Interviewer: The target is a UrcA family protein from Sphingomonas.

Target sequence: MILLALAIQAVTPAPAPESDIVVIGRKLDAWRSKLTSEKGRVTCVTKVSTGDAEIDAIGCTVMTECFPKSRSAFEATTAKGLSRGERKRLMTVAEQAMLACVMPRRDELVGDLVARRRAVEGRGA

Starting binder: GKKNLLYFADNSKGFKKMTKEEFIALIKQIMADEPELQEKALKMLEELGIDELPRNFIILIAED

In silico complex, binder last:
């Protein structure tokens, strides 16, 4: 017999319906892409789809907007002569700069998508 | 000059560590249809000597 405490914990963490924003965010966690840059032009191609073309488009929009702002920080991590500690520090800086653009922009676009879908669905109808 | 190569994997959990083996698997998955680029990316990862990263992306190669 499974302990009653496990059943209570499983029920309690979801007292309200999961928001559409949370569901879409979880799908984007599994999204994968290829970015290429040639002469400053950035191209994004989805490689592991969420199964939703509009969500996939959010992924590529965010990456193409945010990567150019962080390009030089990522390029700095490949310089020759860096110590292991300095390379690790530079990689952390570059990631933090990229995420500072990615996370708020992703949240905005996901919110826009949810709002558009709710308007179309007419939930009360 | 040479092309810059950049790949990203988005992980909303922030700075989750990714092992070298996980990076290799990701490169192979994403670049399965581009074996020459895949080989270059795998060589770059090995040359950087990075065993474990709190990263969710592929390392960029800069042109010289």
């Amino acid at each position: 017999m499974i302990l009653l405490a496990l059943a209570i914990q499983a029920v309690t963490p979801a007292p309200a319906p999961e928001s559409d924003i949370v569901v879409i965010g979880r799908k984007l966690d599994a999204w994968r892409s290829k970015l290429t840059s040639e002469k400053g032009r950035v191209t994004c191609v989805t490689k592991v789809s969420t199964g939703d073309a509009e969500i996939d488009a959010i992924g590529c929009t965010v990456m193409t907007e945010c990567f150019p702002k962080s390009r030089s920080a990522f390029e700095a991590t490949t310089a020759k002569g860096l110590s292991r500690g300095e390379r690790k520090r530079l990689m952390t800086v570059a990631e933090q700069a990229m995420l500072a653009c990615v996370m708020p922009r992703r949240d905005e676009l996901v919110g826009d998508l949810v709002a558009r879908r709710r308007a179309v669905e007419g939930r009360g109808a | 000059g040479k092309k810059n190569l950049l790949y990203f994997a988005d992980n909303s959990k922030g700075f989750k560590k990714m092992t070298k083996e996980e990076f290799i698997a990701l490169i192979k998955q994403i670049m399965a249809d581009e074996p020459e680029l895949q080989e270059k990316a795998l060589k770059m990862l090995e040359e950087l000597g990075i065993d474990e990263l709190p990263r969710n992306f592929i390392i960029l190669i800069a042109e010289d």

Designer: Every structure and binding outcome here is predicted, and none is measured.

Interviewer: What happens when binder asparagine 4 goes to serine?

Designer: Predicted binding is unchanged. Asn4, in the binder's first strand, only grazes target Ser37, and serine just brushes Ser37 and Glu38. Binder Asn56 gains a backbone hydrogen bond to target Glu95, with no evident benefit. We keep the starting sequence as the working design.

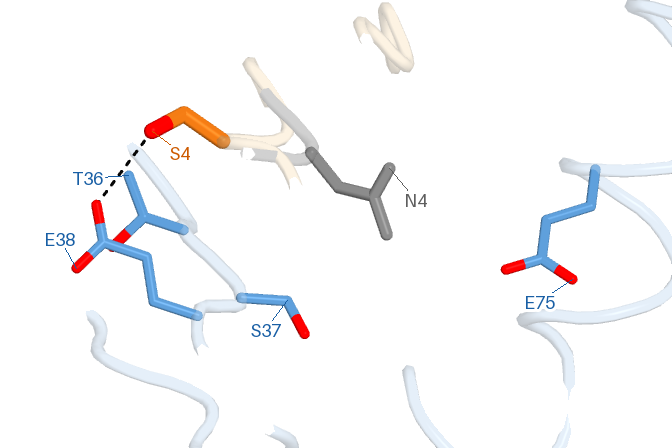
Asparagine 4 to serine near target Thr36, Ser37, Glu38 and Glu75, with the old side chain gray, the new one orange and target residues blue. Here and below, any dashes link polar atoms that lie close in one sampled model; the text follows the consensus of the predictions, so the two can differ.

Interviewer: And glutamate 34 to phenylalanine, aspartate 51 to glutamate and leucine 60 to phenylalanine together?

Designer: Predicted binding is reduced, and the binder cannot be placed reliably. Its loop residues Glu34 and Asp51 had salt bridges to target Lys34 and Arg84, while Leu60 had no consistent contact. Phenylalanine cannot replace a salt bridge, but the three effects are inseparable here.

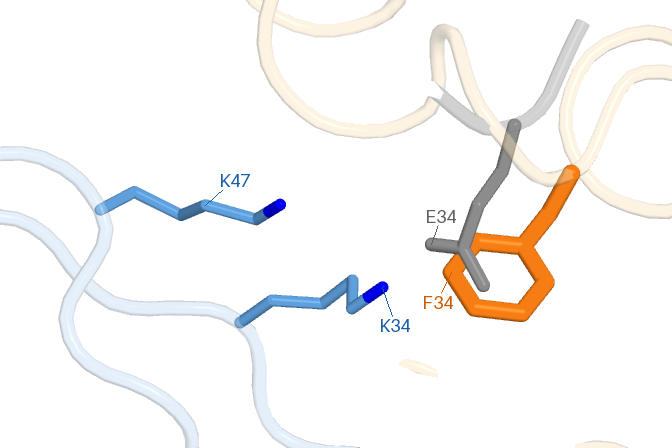
Glutamate 34 to phenylalanine, with target Lys34 and Lys47.

Interviewer: What about serine 12 to phenylalanine?

Designer: That leaves predicted binding about the same. This loop position trades a hydrogen bond to target Asp29 for a largely hydrophobic patch formed by Leu28, Trp31, Met63, Val102 and Arg106. Binder Glu34 also stops resting against target Lys34. Gains and losses may cancel, and the serine stays.

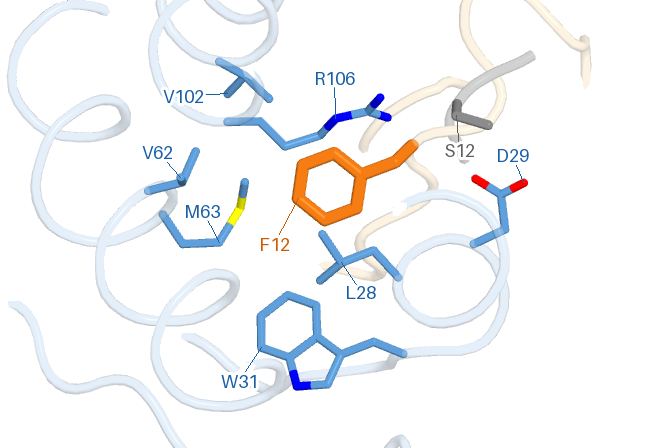
Serine 12 to phenylalanine, with target Leu28, Asp29, Trp31, Met63, Val102 and Arg106.

Interviewer: How does tyrosine 7 to glutamine fare?

Designer: Predicted binding is essentially unchanged. In the first strand, Tyr7 skims target Ser33, Lys34 and Leu35. Glutamine hydrogen-bonds to Ser33 and meets Met63, but the binder shifts and no advantage emerges, so we keep tyrosine.

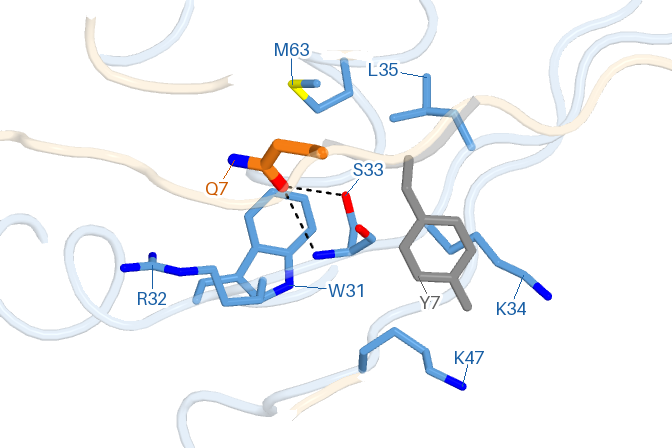
Tyrosine 7 to glutamine, with target Ser33, Lys34, Leu35 and Met63.

Interviewer: And leucine 5 to asparagine?

Designer: Predicted binding is improved. Leu5 had no consistent contact, whereas asparagine lies against target Lys34 and hydrogen-bonds to it and Thr36. The binder repositions, and its Asn4 pairs backbone to backbone with target Ser37. An amide seems to suit this polar face, helping the two strands align. This becomes the working design.

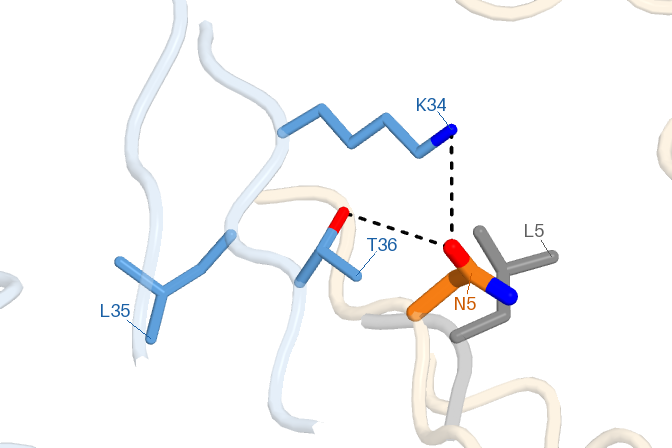
Leucine 5 to asparagine, with target Lys34, Leu35 and Thr36.

Interviewer: With Asn5 in place, what does lysine 3 to glutamate do?

Designer: It reduces predicted binding. Lys3, early in the first strand, lay against target Thr36 and Glu38, and glutamate holds neither. The binder moves, losing the Asn4 pairing with target Ser37 and the Tyr7 contact with target Lys34. Binder Glu63 also ends up near the like charge of Glu38. Lysine may anchor this end of the strand.

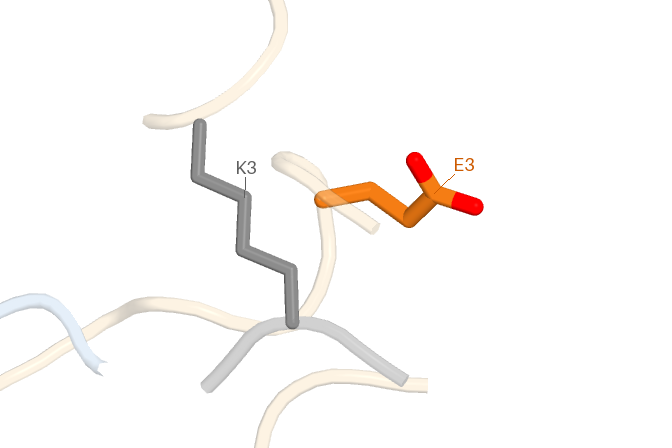
Lysine 3 to glutamate, with the old binder overlaid on the new pose and no target residue near enough to draw.

Interviewer: Suppose we combine asparagine 4 to aspartate, phenylalanine 8 to leucine and glutamate 47 to alanine?

Designer: Predicted binding is reduced. Position 4 loses its pairing with target Ser37. Phe8 paired with target Ser33 and nestled against Trp31 and Met63, while leucine merely brushes Ser33. In the binder's second helix, Ala47 gains a backbone hydrogen bond to target Arg84, which Glu47 only grazed. The weakened strand pairing plausibly matters, though no single mutation can be blamed.

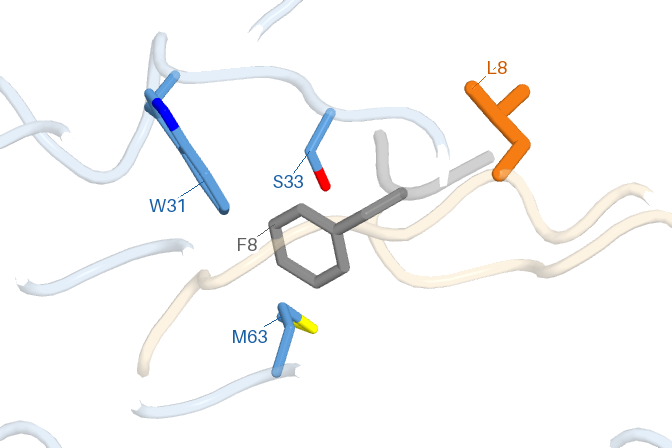
Phenylalanine 8 to leucine, with target Trp31, Ser33 and Met63.

Interviewer: What about lysine 3 to asparagine?

Designer: Here predicted binding is reduced. The contacts with target Thr36 and Glu38 vanish and the binder shifts. Its Asn4, Leu6 and Tyr7 lose their holds on target Ser37, Phe67 and Lys34, respectively. Since a neutral residue also suffers, repulsion alone is an unlikely explanation for the glutamate result. Lysine's reach and positive charge may both count.

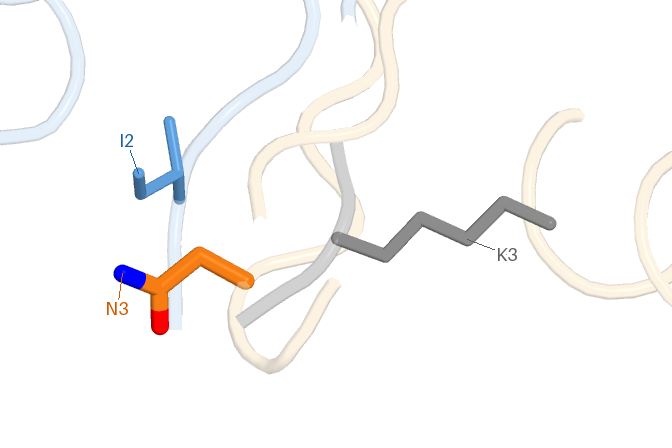
Lysine 3 to asparagine, with the old binder overlaid on the new pose and target Ile2 drawn.

Interviewer: And glycine 1 to alanine, lysine 2 to serine and phenylalanine 57 to methionine?

Designer: This mutant has reduced predicted binding and no dependable placement. Gly1 and Lys2 only skimmed the target around Lys39, and the loop residue Phe57 leaned on target Glu95. Those modest contacts do not explain the result.

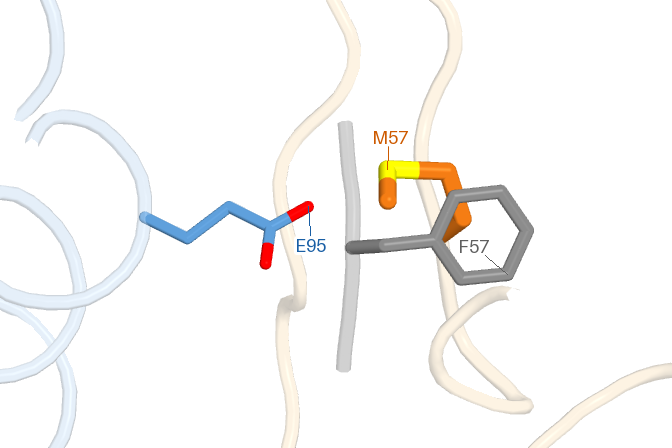
Phenylalanine 57 to methionine, with target Glu95.

Interviewer: How about leucine 26 to methionine, arginine 55 to aspartate and phenylalanine 57 to tyrosine?

Designer: Predicted binding is reduced, with the binding arrangement left uncertain. Leu26, in the first helix, rested against target Arg32, and Phe57 against Glu95, while Arg55 had no stable partner. A new acid in the loop facing Glu95 could be unfavorable, but that is a guess.

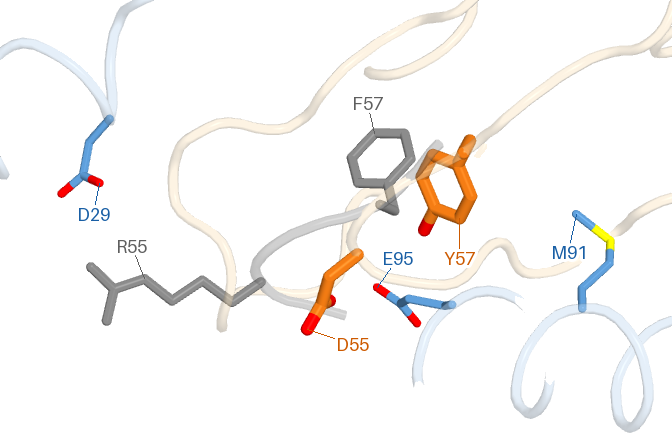
Phenylalanine 57 to tyrosine and arginine 55 to aspartate, with target Asp29, Met91 and Glu95.

Interviewer: What comes of tyrosine 7 to glutamine, serine 12 to tryptophan and leucine 60 to tyrosine?

Designer: Together they reduce predicted binding, and no convincing complex emerges. In the working design, Tyr7 meets target Lys34, Ser12 grazes Asp29, and Leu60, in the second strand, touches Phe74 and Thr78. Gln7 was tolerated before the binder repositioned, but need not be now, and either larger ring might fit poorly.

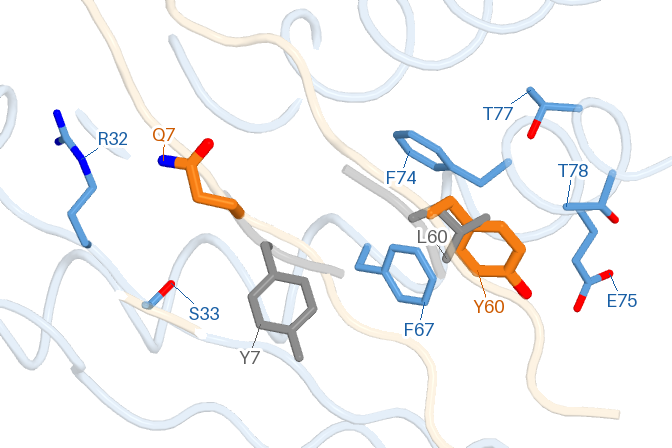
Leucine 60 to tyrosine and tyrosine 7 to glutamine, with target Arg32, Ser33, Phe67, Phe74 and Thr78.

Interviewer: And alanine 9 to aspartate?

Designer: Predicted binding is reduced, and the binder's position becomes unclear. Ala9 sits just past the first strand, lightly touching target Arg32. An acid there might seem attractive, but this spot may need something small and uncharged. The contacts do not settle it.

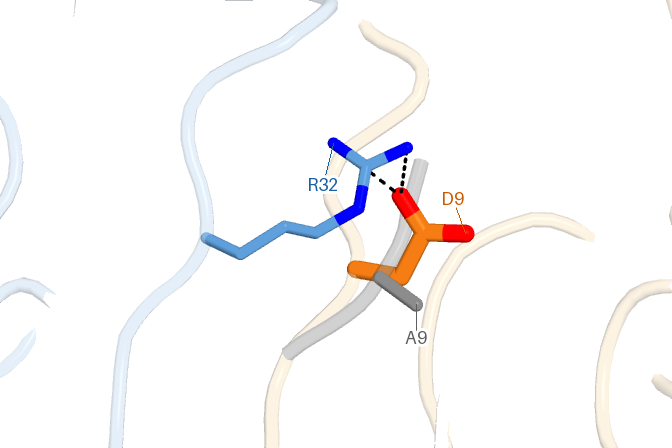
Alanine 9 to aspartate, with target Arg32.

Interviewer: What does leucine 60 to phenylalanine do alone?

Designer: It improves predicted binding. The ring keeps leucine's contacts with target Phe74 and Thr78 and extends to Phe67 and Glu75, probably filling this aromatic patch better. Binder Ser12 also hydrogen-bonds to target Asp29, and Ile58 meets Glu95. Its earlier setback came with other mutations and before Asn5, so context matters. Phe60 joins the working design.

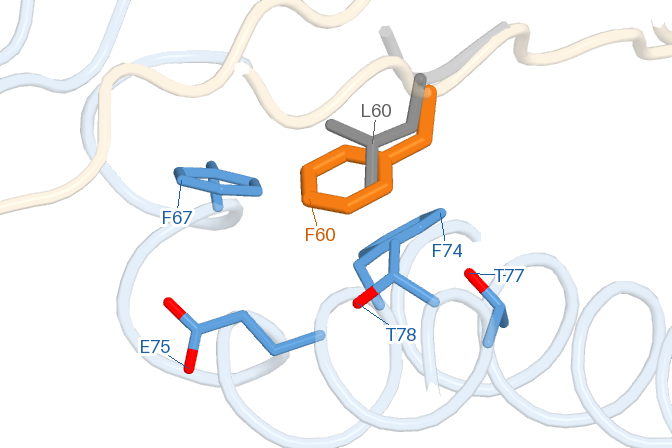
Leucine 60 to phenylalanine, with target Phe67, Phe74, Glu75, Thr77 and Thr78.

Interviewer: Now take lysine 3 to leucine, leucine 37 to asparagine and isoleucine 50 to leucine.

Designer: Predicted binding is sharply reduced. Position 3 lets go of target Thr36 and Glu38, while positions 37 and 50 lose faint contacts with target Lys34 and Lys88. The binder shifts, bringing Phe57 to target Met63 but breaking hydrogen bonds from Asn4 to Ser37 and Glu75, and from Asn5 to Lys34. This resembles the other Lys3 replacements, although the accompanying mutations may contribute.

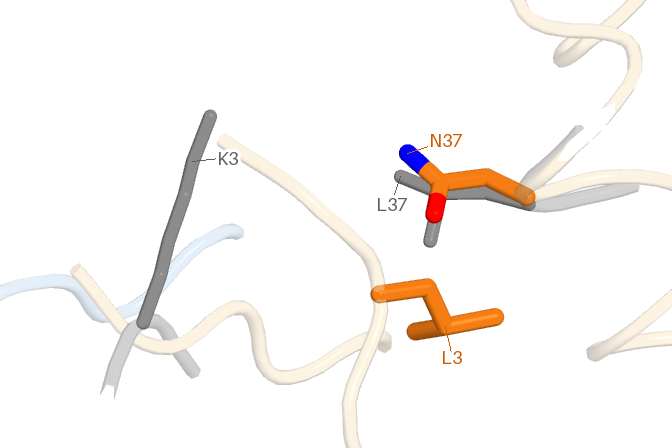
Lysine 3 to leucine and leucine 37 to asparagine, with the old binder overlaid on the new pose and no target residue near enough to draw.

Interviewer: And asparagine 4 to aspartate, aspartate 10 to phenylalanine and serine 12 to arginine?

Designer: Predicted binding is greatly improved. Asp10, in the loop after the first strand, had a salt bridge to target Arg106 and a backbone hydrogen bond to Arg32, but sat against the like charge of Asp29. Phenylalanine instead settles among target Leu28, Trp31, Val102, Met103 and Arg106. Arg12 lies against Asp29, replacing serine's hydrogen bond. Asp4 keeps the Ser37 pairing, though its hydrogen bond to target Glu75 gives way to a like-charge approach. Among other adjustments, binder Phe8 leaves target Trp31 and Ile58 reaches Leu99.

Hydrophobic burial and better charge matching around Asp29 plausibly help. Still, Phe12 reached much the same patch without benefit, so I cannot credit Phe10 alone. All three mutations carry forward.

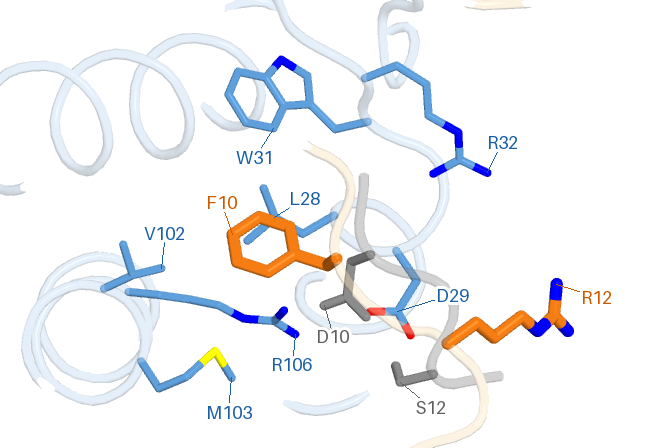
Aspartate 10 to phenylalanine and serine 12 to arginine, with target Leu28, Asp29, Trp31, Val102, Met103 and Arg106.

Interviewer: What about leucine 6 to phenylalanine, asparagine 56 to glutamine and isoleucine 58 to asparagine?

Designer: Predicted binding is much reduced. Phe6 retains leucine's pairing with target Leu35 and its contacts with Phe67 and Phe74. But Gln56 leaves target Glu95 and Leu99, only grazing Arg87, and Asn58 loses isoleucine's hold on Phe74, Glu95 and Leu99. The binder shifts, with Asn5 hydrogen-bonding to target Thr36 instead of Lys34. Losing a hydrophobic side chain from the second strand is a plausible cause, though it is not isolated.

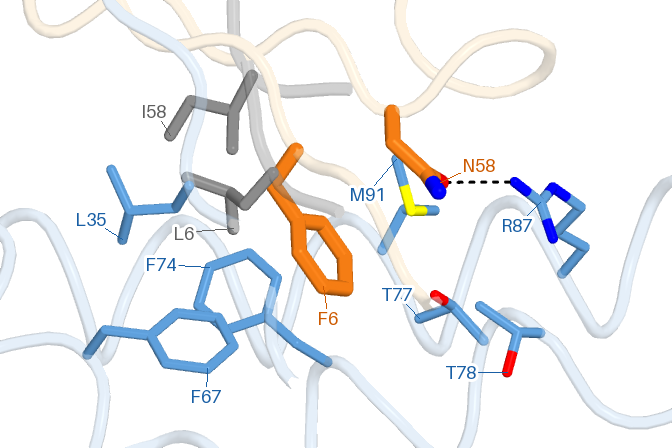
Leucine 6 to phenylalanine and isoleucine 58 to asparagine, with target Leu35, Phe67, Phe74 and Arg87.

Interviewer: Which design comes out best overall?

Designer: The one carrying Asp4, Asn5, Phe10, Arg12 and Phe60. Its predicted binding is greatly improved over the start, with a confidently modelled interface.

Final binder: GKKDNLYFAFNRKGFKKMTKEEFIALIKQIMADEPELQEKALKMLEELGIDELPRNFIIFIAED

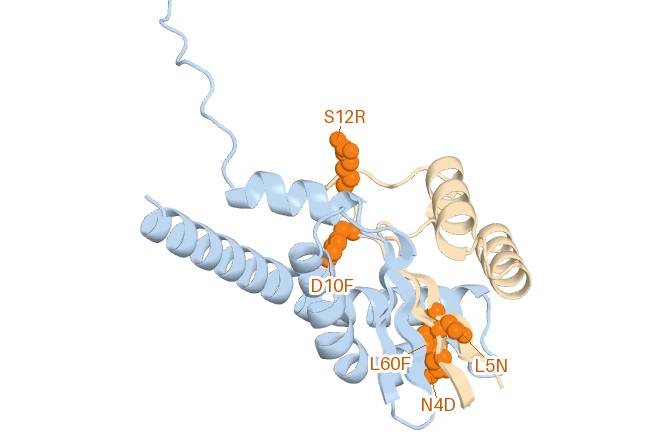
The final complex, with the target pale blue, the binder pale orange and side chains that differ from the start as orange spheres.

Interviewer: So what does this target want from a binder?

Designer: The predictions favor a strand whose positions 4, 6 and 8 pair with the backbone of target Ser37, Leu35 and Ser33. Its polar face does best with lysine at 3, by target Thr36 and Glu38, and asparagine at 5, by Lys34.

They also favor hydrophobic side chains against the target's helices: Leu6, Ile58 and aromatic Phe60 around Phe74, Phe8 by Met63 and Leu99, and Phe10 between Leu28 and Val102. Around the edge, binder Arg12 faces target Asp29, while Asp33 and Glu34 form salt bridges with target Lys47, and Glu34 also with Lys34.

The clearest things to avoid are replacing Lys3 and putting aspartate at 9. Combined mutants suggest, less firmly, against shrinking Phe8, making position 58 polar or removing the charge at 34.